Q: An aspartate wedged between an isoleucine and a leucine puts a charge in an oily stretch of this target, UniProt Q96EV2.

The target sequence is: CVVSVEGLSSSTTDAQLKSLLMSVGPIQSLQMLPQQRKAIAKFKEPAHALAFQQKFHRHMIDLSHINVALIVE

The starting antibody Fv is: VH: QVQLVQSGGGLVQPGGSLRLSCAASGFTFRSYTMHWVRQAPGKGLEWVSGINGSGSDTHYADSVKGRFTISRDNSKNTVNLQMNSLRAEDTAVYYCARGPYYSSGYFDYWGQGTLVTVSS VL: DVVMTQSPLSLPVTLGQPASISCRSSQSLEHVSGETFLDWYVQKPGQSPQLLIYLGSNRASGVPDRISGSGSGTDFTLRISRVEAEDVGVYYCMQALQTPYTFGQGTKLEIK

Structure prediction before any mutation:
């Protein structure tokens, strides 16, 4: 259910990333780690975490390639 | 009603400098990436530079790295290209173009183009 | 850098007939999501470039359905099913998978 998103643009806000995550499925939580250009998100369903990783891993957001990894809890 | 209006350009000698400007209206400027694309006379298109929405990340073609600087002022809705150490091969029409925040490429609006001529 | 190669470079066509332009990339433009980062643009005489097709096959706003994009991997095609006078111009493919973004050489479409 958990993904890490790394390589985020410094201008990406929590609202923007939340909107992107929710385009795939409902989330339980989002933690922004801006010093690391990173965020941790938990989806309500594991299938949505997989779908998000599959769709957005290495995708270019705001001219930054992001890395999306599934995290085992 | 999206508009990209360019200014700057002109004739300059090799080694000189010019600053191009592109003024945006009709959209939330900071929510888009901005790009410069050039076209030498009688030639094809070459992507030159791009800048993310905040201006914190910039990208350049190898042919212009170290000589050109892209920047933006989100309070004035402008994107600029500072061109230093100009060479004859930099002679081209320069276009600004708008790119998406959540994807790559897909330049849906372009400025009218500005001619830069570098000649002795 | 990803090299984009177009063919033909010159394309004379009779009004009302179909036209096809090929674009080949030096490496795959397919993202792991299945999306293809290939755009098509046209530059009509005296004008700025205009977006026609993005992400391989999606038409930009205002582009008629007689213009379509197809292909995957490294081989892509722009098709115009019935050429009209307003289609005259130079057509470019562009890869948008990675910076620097790179264009094909252009294909000049003319009415014969």
């Amino acid at each position: 259910c958990v993904v890490s998103v790394e390589g985020l643009s410094s201008s990406t806000t929590d609202a923007q990333l939340k909107s992107l995550l929710m385009s795939v499925g409902p989330i339980q939580s989002l933690q922004m780690l801006p010093q690391q250009r990173k965020a941790i998100a938990k989806f309500k369903e594991p299938a949505h975490a997989l779908a998000f990783q599959q769709k957005f891993h290495r995708h270019m957001i705001d001219l930054s390639h992001i890395n999306v990894a599934l995290i085992v809890e | 009603q999206v508009q990209l209006v360019q200014s700057g350009g002109g004739l300059v000698q090799p080694g000189g400098s010019l600053r191009l400007s592109c003024a945006a209206s009709g959209f939330t400027f900071r929510s888009y990436t901005m790009h410069w694309v050039r076209q030498a006379p009688g030639k094809g298109l070459e992507w030159v530079s791009g800048i993310n929405g905040s201006g914190s990340d910039t990208h350049y073609a190898d042919s212009v790295k170290g000589r050109f600087t892209i920047s933006r002022d989100n309070s004035k809705n402008t994107v600029n290209l500072q061109m230093n150490s100009l060479r004859a091969e930099d002679t081209a029409v320069y276009y600004c173009a708008r790119g998406p925040y959540y994807s790559s490429g897909y330049f849906d609006y372009w400025g009218q183009g500005t001619l830069v001529t570098v000649s002795s | 850098d990803v090299v984009m190669t177009q063919s033909p470079l010159s394309l004379p066509v009779t009004l009302g007939q179909p036209a096809s332009i090929s674009c080949r990339s030096s490496q795959s433009l397919e993202h792991v999501s299945g999306e293809t980062f290939l755009d098509w643009y046209v530059q009509k005489p005296g004008q700025s470039p205009q977006l026609l097709i993005y992400l391989g096959s999606n038409r930009a706003s205002g582009v008629p359905d007689r213009i379509s994009g197809s292909g995957s991997g490294t081989d892509f095609t722009l098709r115009i099913s019935r050429v009209e006078a307003e289609d005259v111009g130079v057509y470019y493919c562009m890869q948008a998978l990675q910076t620097p973004y790179t264009f094909g050489q252009g294909t000049k479409l003319e009415i014969k």

How are its mutants judged?

A: Every structure and outcome is computed rather than measured, by comparing predicted interfaces. Each mutant is built on the best design so far, the incumbent, and weighed against it. Numbering runs sequentially along each chain.

Q: What do heavy-chain Y102W and light-chain V32S do?

A: Together they are predicted to stabilize the complex, and both are kept. The starting antibody has no reliable placement on the target. In the mutant, Trp102 in CDR-H3 rests against target Gln16, Leu20 and Ile61, while Ser32 hydrogen-bonds to the backbone of target Gln54. A broader ring and a new hydroxyl could each help, but this pairing cannot separate them.

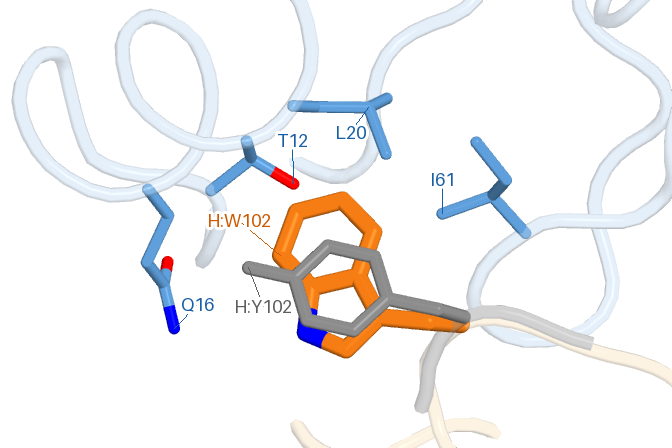
Heavy-chain Y102W, with the old side chain gray, the new one orange, and target Thr12, Gln16, Leu20 and Ile61 blue. Here and below, any dashes link polar atoms that lie close in one sampled model; some don't hold up in repeat predictions, and the text doesn't count them.

Q: How about heavy-chain H35Y with S56N?

A: The calculation disfavors the pair. In the incumbent, His35 in CDR-H1 lies against target Leu63, and Ser56 in CDR-H2 grazes target Ser10. The mutant cannot be placed with confidence. Tyrosine may crowd the leucine, though either swap could be responsible.

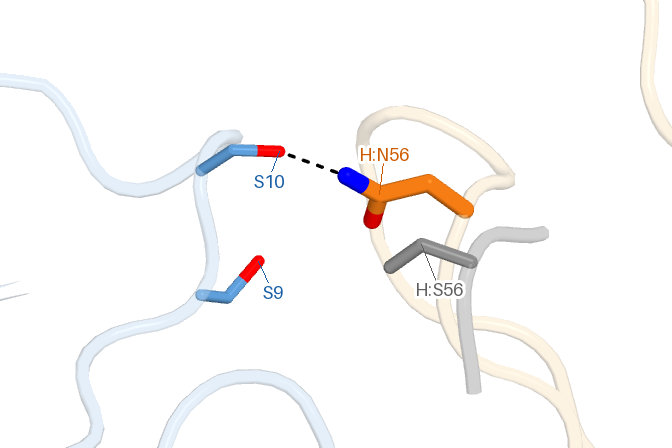
Heavy-chain S56N beside target Ser9 and Ser10.

Q: And heavy-chain Y101D with light-chain S32T?

A: This mutant is predicted to destabilize the complex. Tyr101 in CDR-H3 hydrogen-bonds to target Ser11 and Thr12, leans on Ile61 and Asp62, and pairs backbone to backbone with that aspartate. After the swaps, no dependable arrangement emerges. Losing the ring and putting an acid near target Asp62 are plausible costs, but threonine might also disturb the light-chain bond to target Gln54.

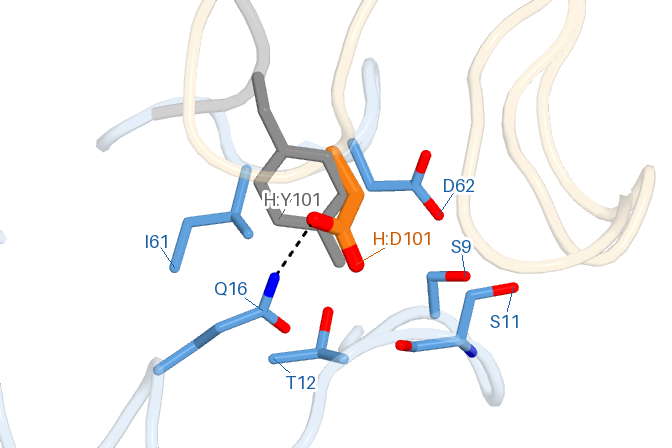
Heavy-chain Y101D among target Ser9, Ser11, Thr12, Gln16, Ile61 and Asp62.

Q: What happens with heavy-chain I51F?

A: It is strongly disfavored by the calculation. Ile51 in CDR-H2 only brushes target Leu63, yet phenylalanine leaves the antibody's placement uncertain. So faint a contact does not explain the loss; perhaps the ring distorts the loop from within.

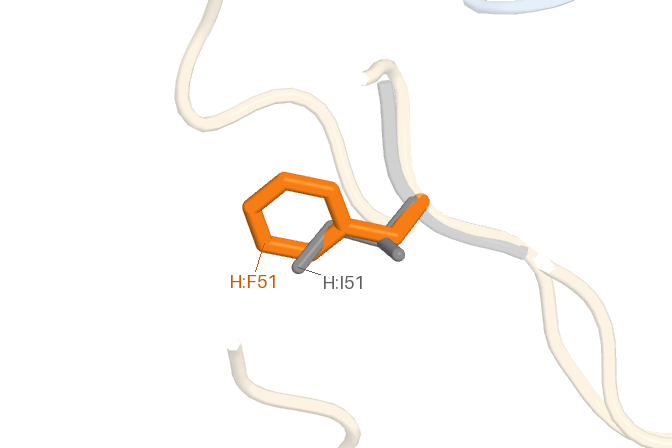
Heavy-chain I51F, with the old binder overlaid on the new pose and no target residue near enough to draw.

Q: What about heavy-chain Y101H with light-chain S32V?

A: The prediction is a destabilized complex, so the incumbent stays. Histidine may not span the bonds that tyrosine makes to target Ser11 and Thr12, and valine has no hydroxyl to offer target Gln54. With two swaps and no trustworthy pose, the blame cannot be divided.

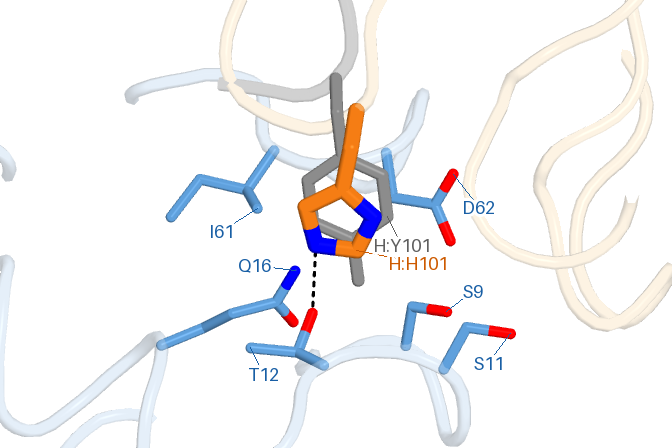
Heavy-chain Y101H with target Ser9, Ser11, Thr12, Gln16, Ile61 and Asp62.

Q: How do heavy-chain S56D and light-chain F37Y fare?

A: The calculation favors them, and this mutant becomes the incumbent. Where Ser56 only skims target Ser10, Asp56 forms a hydrogen bond, a natural role for a carboxylate facing a hydroxyl. Phe37 simply sits against target His59, whereas Tyr37 hydrogen-bonds to it. Both swaps give a polar target residue a partner, which may explain their joint gain.

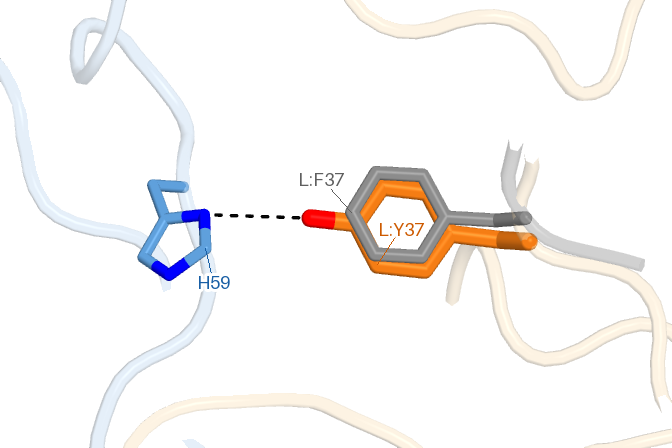
Light-chain F37Y next to target His59.

Q: What does heavy-chain N52L do?

A: It is predicted to destabilize the complex severely. Asn52 in CDR-H2 nestles against target Asp62, and with leucine there is no convincing pose. A branched, oily side chain is probably a poor neighbor for that carboxylate.

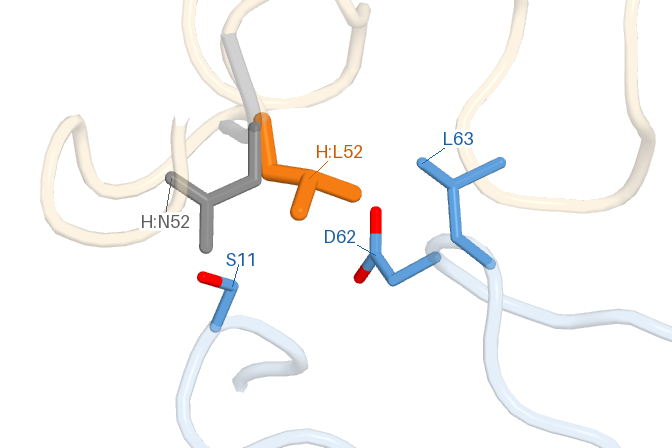
Heavy-chain N52L near target Ser11, Asp62 and Leu63, with the old binder overlaid on the new pose.

Q: And heavy-chain N52T?

A: Threonine is disfavored by the calculation too, though less sharply. It keeps the contact with target Asp62 and adds Leu63, while heavy-chain Asp56 and Tyr101 gain contacts with target Ser10 and Ser11, respectively. These additions do not account for the result. Branching close to the backbone may fit awkwardly here.

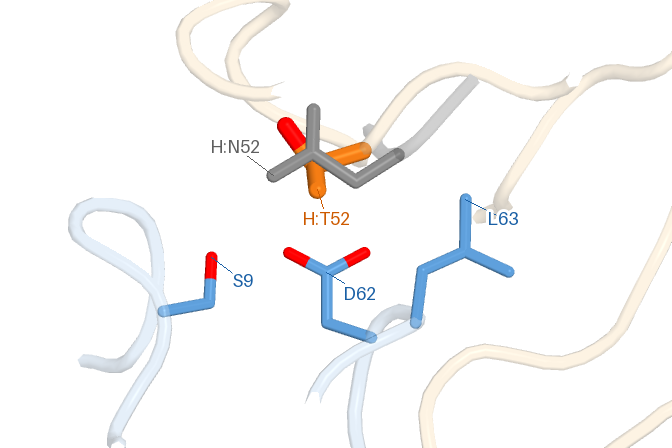
Heavy-chain N52T with target Ser9, Asp62 and Leu63.

Q: And heavy-chain N52S?

A: Serine is predicted to stabilize the complex and is carried forward. It touches target Asp62, as asparagine does, but nearby heavy-chain Ser54 now hydrogen-bonds to target Ser9 and, through both side chain and backbone, to Asp62. A small, unbranched polar residue seems to let the loop settle in a way the bulkier three do not.

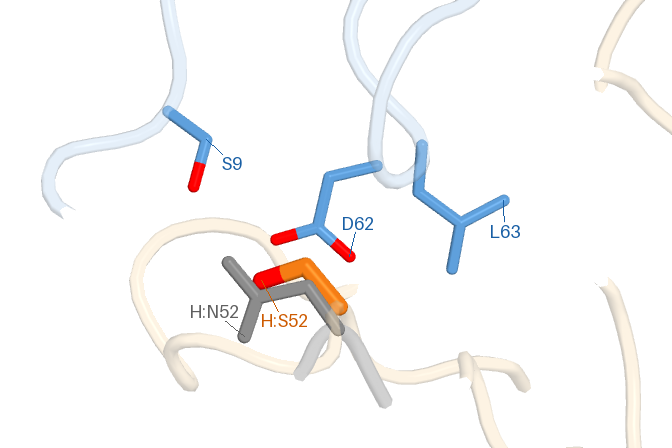
Heavy-chain N52S with target Ser9, Asp62 and Leu63.

Q: What comes of heavy-chain D57W?

A: The calculation disfavors it heavily. Asp57 in CDR-H2 forms a salt bridge with target Arg37, which tryptophan trades for packing against target Ser9 and Ser64. Heavy-chain Ser54 also leaves target Ser9 and Asp62 for Ser10 and Ser11. The added surface apparently cannot repay the lost charge pair and the rearranged bonds.

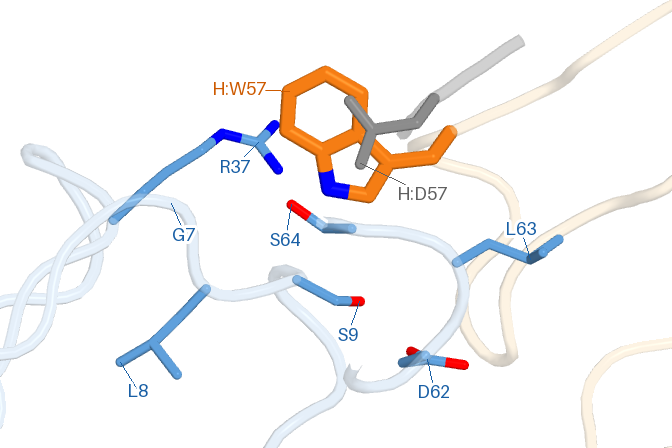
Heavy-chain D57W amid target Gly7, Leu8, Ser9, Arg37, Asp62, Leu63 and Ser64.

Q: How does light-chain Y37Q compare?

A: A large destabilization is predicted. Tyrosine's hydrogen bond to target His59 disappears, and glutamine finds no lasting partner. Light-chain His31 and Ser32 pick up backbone bonds to target Arg58 and His57, without rescuing the mutant. A rigid ring probably presents its polar group where a shorter, flexible amide cannot.

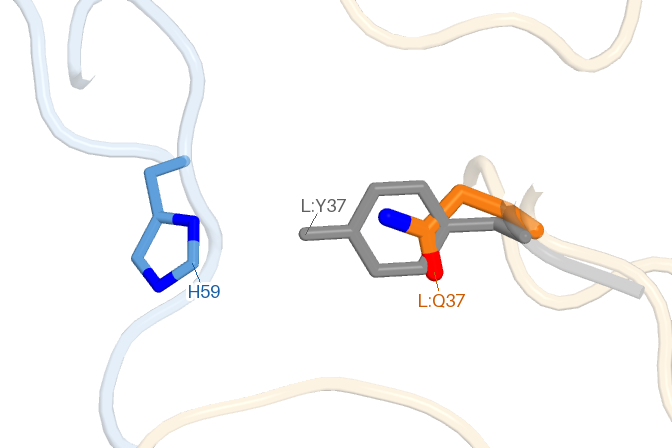
Light-chain Y37Q next to target His59.

Q: What if heavy-chain W102Y restores the starting residue?

A: That swap is strongly disfavored by the calculation. Tyrosine retains the packing with target Gln16 and the backbone bond to target His59, but meets Leu20 in place of Ile61. Heavy-chain Ser54 again loses its bonds to target Ser9 and Asp62. This isolates tryptophan's value in the incumbent, and suggests that its larger ring helps by bridging target Gln16 and Ile61.

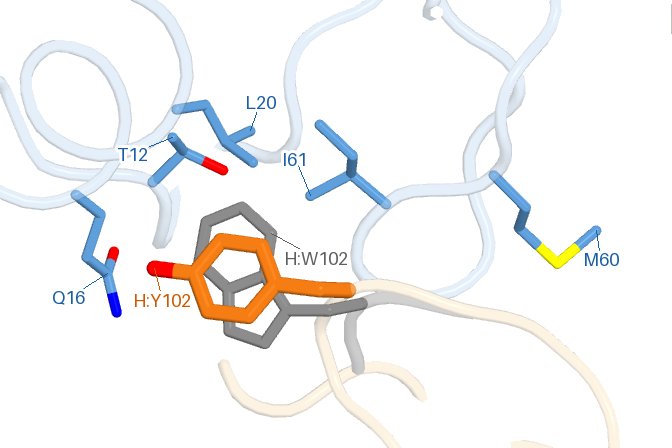
Heavy-chain W102Y among target Thr12, Gln16, Leu20, Met60 and Ile61.

Q: What about heavy-chain I51N?

A: It is predicted to destabilize the complex greatly. Asparagine, like isoleucine, hardly reaches target Leu63. The changes lie next door, where heavy-chain Ser52 and Ser54 bond to target Ser11, and Ser54 lets go of target Ser9 and Asp62. Isoleucine may therefore act as a hydrophobic support for the loop.

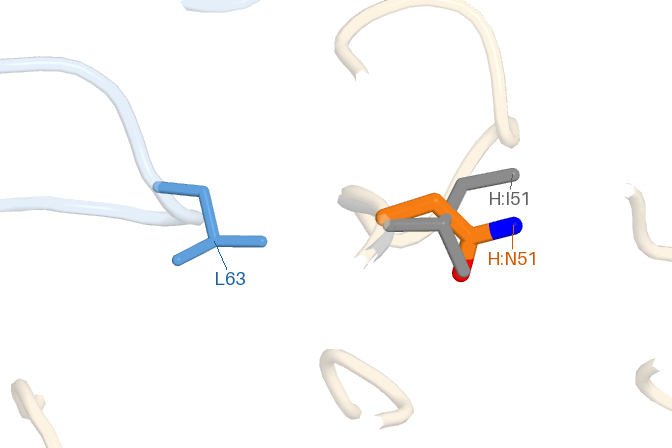
Heavy-chain I51N near target Leu63, with the old binder overlaid on the new pose.

Q: And heavy-chain I51Y?

A: The calculation disfavors it by a wide margin. Contact with target Leu63 remains marginal. Heavy-chain Asp56 gains a salt bridge to target Arg37, while heavy-chain Tyr101 gains packing with target Ser9 and loses its bond to Ser11. That mixed exchange hardly explains the drop. Since phenylalanine, asparagine and tyrosine all fare badly, the loop probably depends on isoleucine's shape as well as its oiliness.

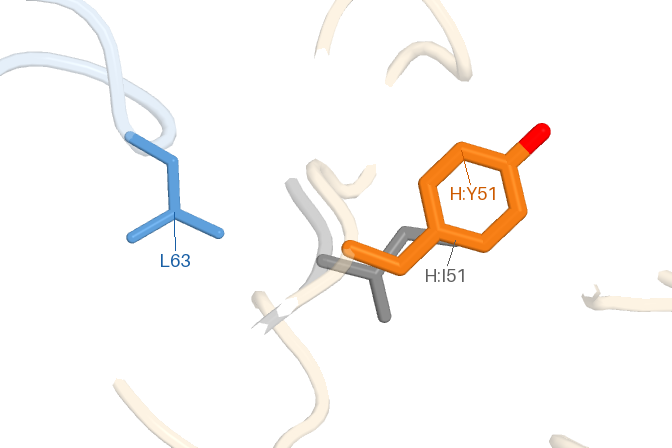
Heavy-chain I51Y near target Leu63.

Q: Which design is best overall?

A: It carries heavy-chain N52S, S56D and Y102W with light-chain V32S and F37Y. The calculation strongly favors it over the start, although its interface is predicted with only moderate confidence.

Its sequence is: VH: QVQLVQSGGGLVQPGGSLRLSCAASGFTFRSYTMHWVRQAPGKGLEWVSGISGSGDDTHYADSVKGRFTISRDNSKNTVNLQMNSLRAEDTAVYYCARGPYWSSGYFDYWGQGTLVTVSS VL: DVVMTQSPLSLPVTLGQPASISCRSSQSLEHSSGETYLDWYVQKPGQSPQLLIYLGSNRASGVPDRISGSGSGTDFTLRISRVEAEDVGVYYCMQALQTPYTFGQGTKLEIK

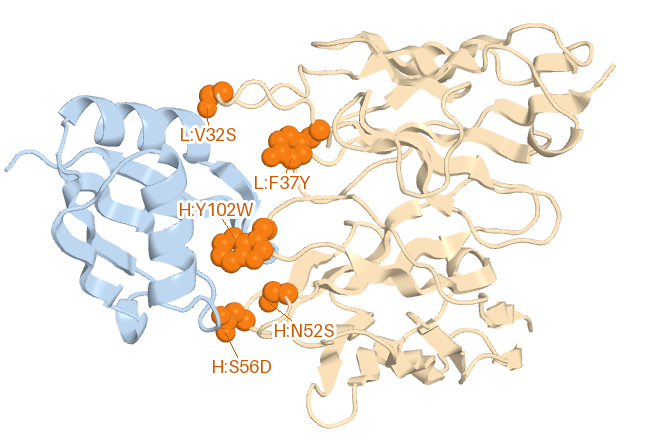
The whole final complex, with the target pale blue, the binder pale orange and side chains that differ from the start as orange spheres.

Q: So what does this target want from a binder?

A: The predictions favor large aromatics in heavy-chain CDR-H3: Trp102 across target Gln16 and Ile61, and Tyr101 linking the target's Ser9 to Thr12 loop with Ile61 and Asp62, though Tyr101 is never varied alone.

In heavy-chain CDR-H2, they favor small polar residues around target Asp62, namely Ser52 and the unvaried Ser54, with Asp57 facing target Arg37 and Ile51 left intact. Heavy-chain Asp56 toward target Ser10 and light-chain Ser32 toward target Gln54 are favored as members of pairs. Light-chain Tyr37 suits target His59.

They disfavor leucine or threonine at heavy-chain 52, aromatics or asparagine at heavy-chain 51, trading the salt bridge for bulk, and replacing light-chain Tyr37 with a flexible amide. Extra contacts alone are a poor guide, especially when heavy-chain Ser54 loses its hold on target Asp62.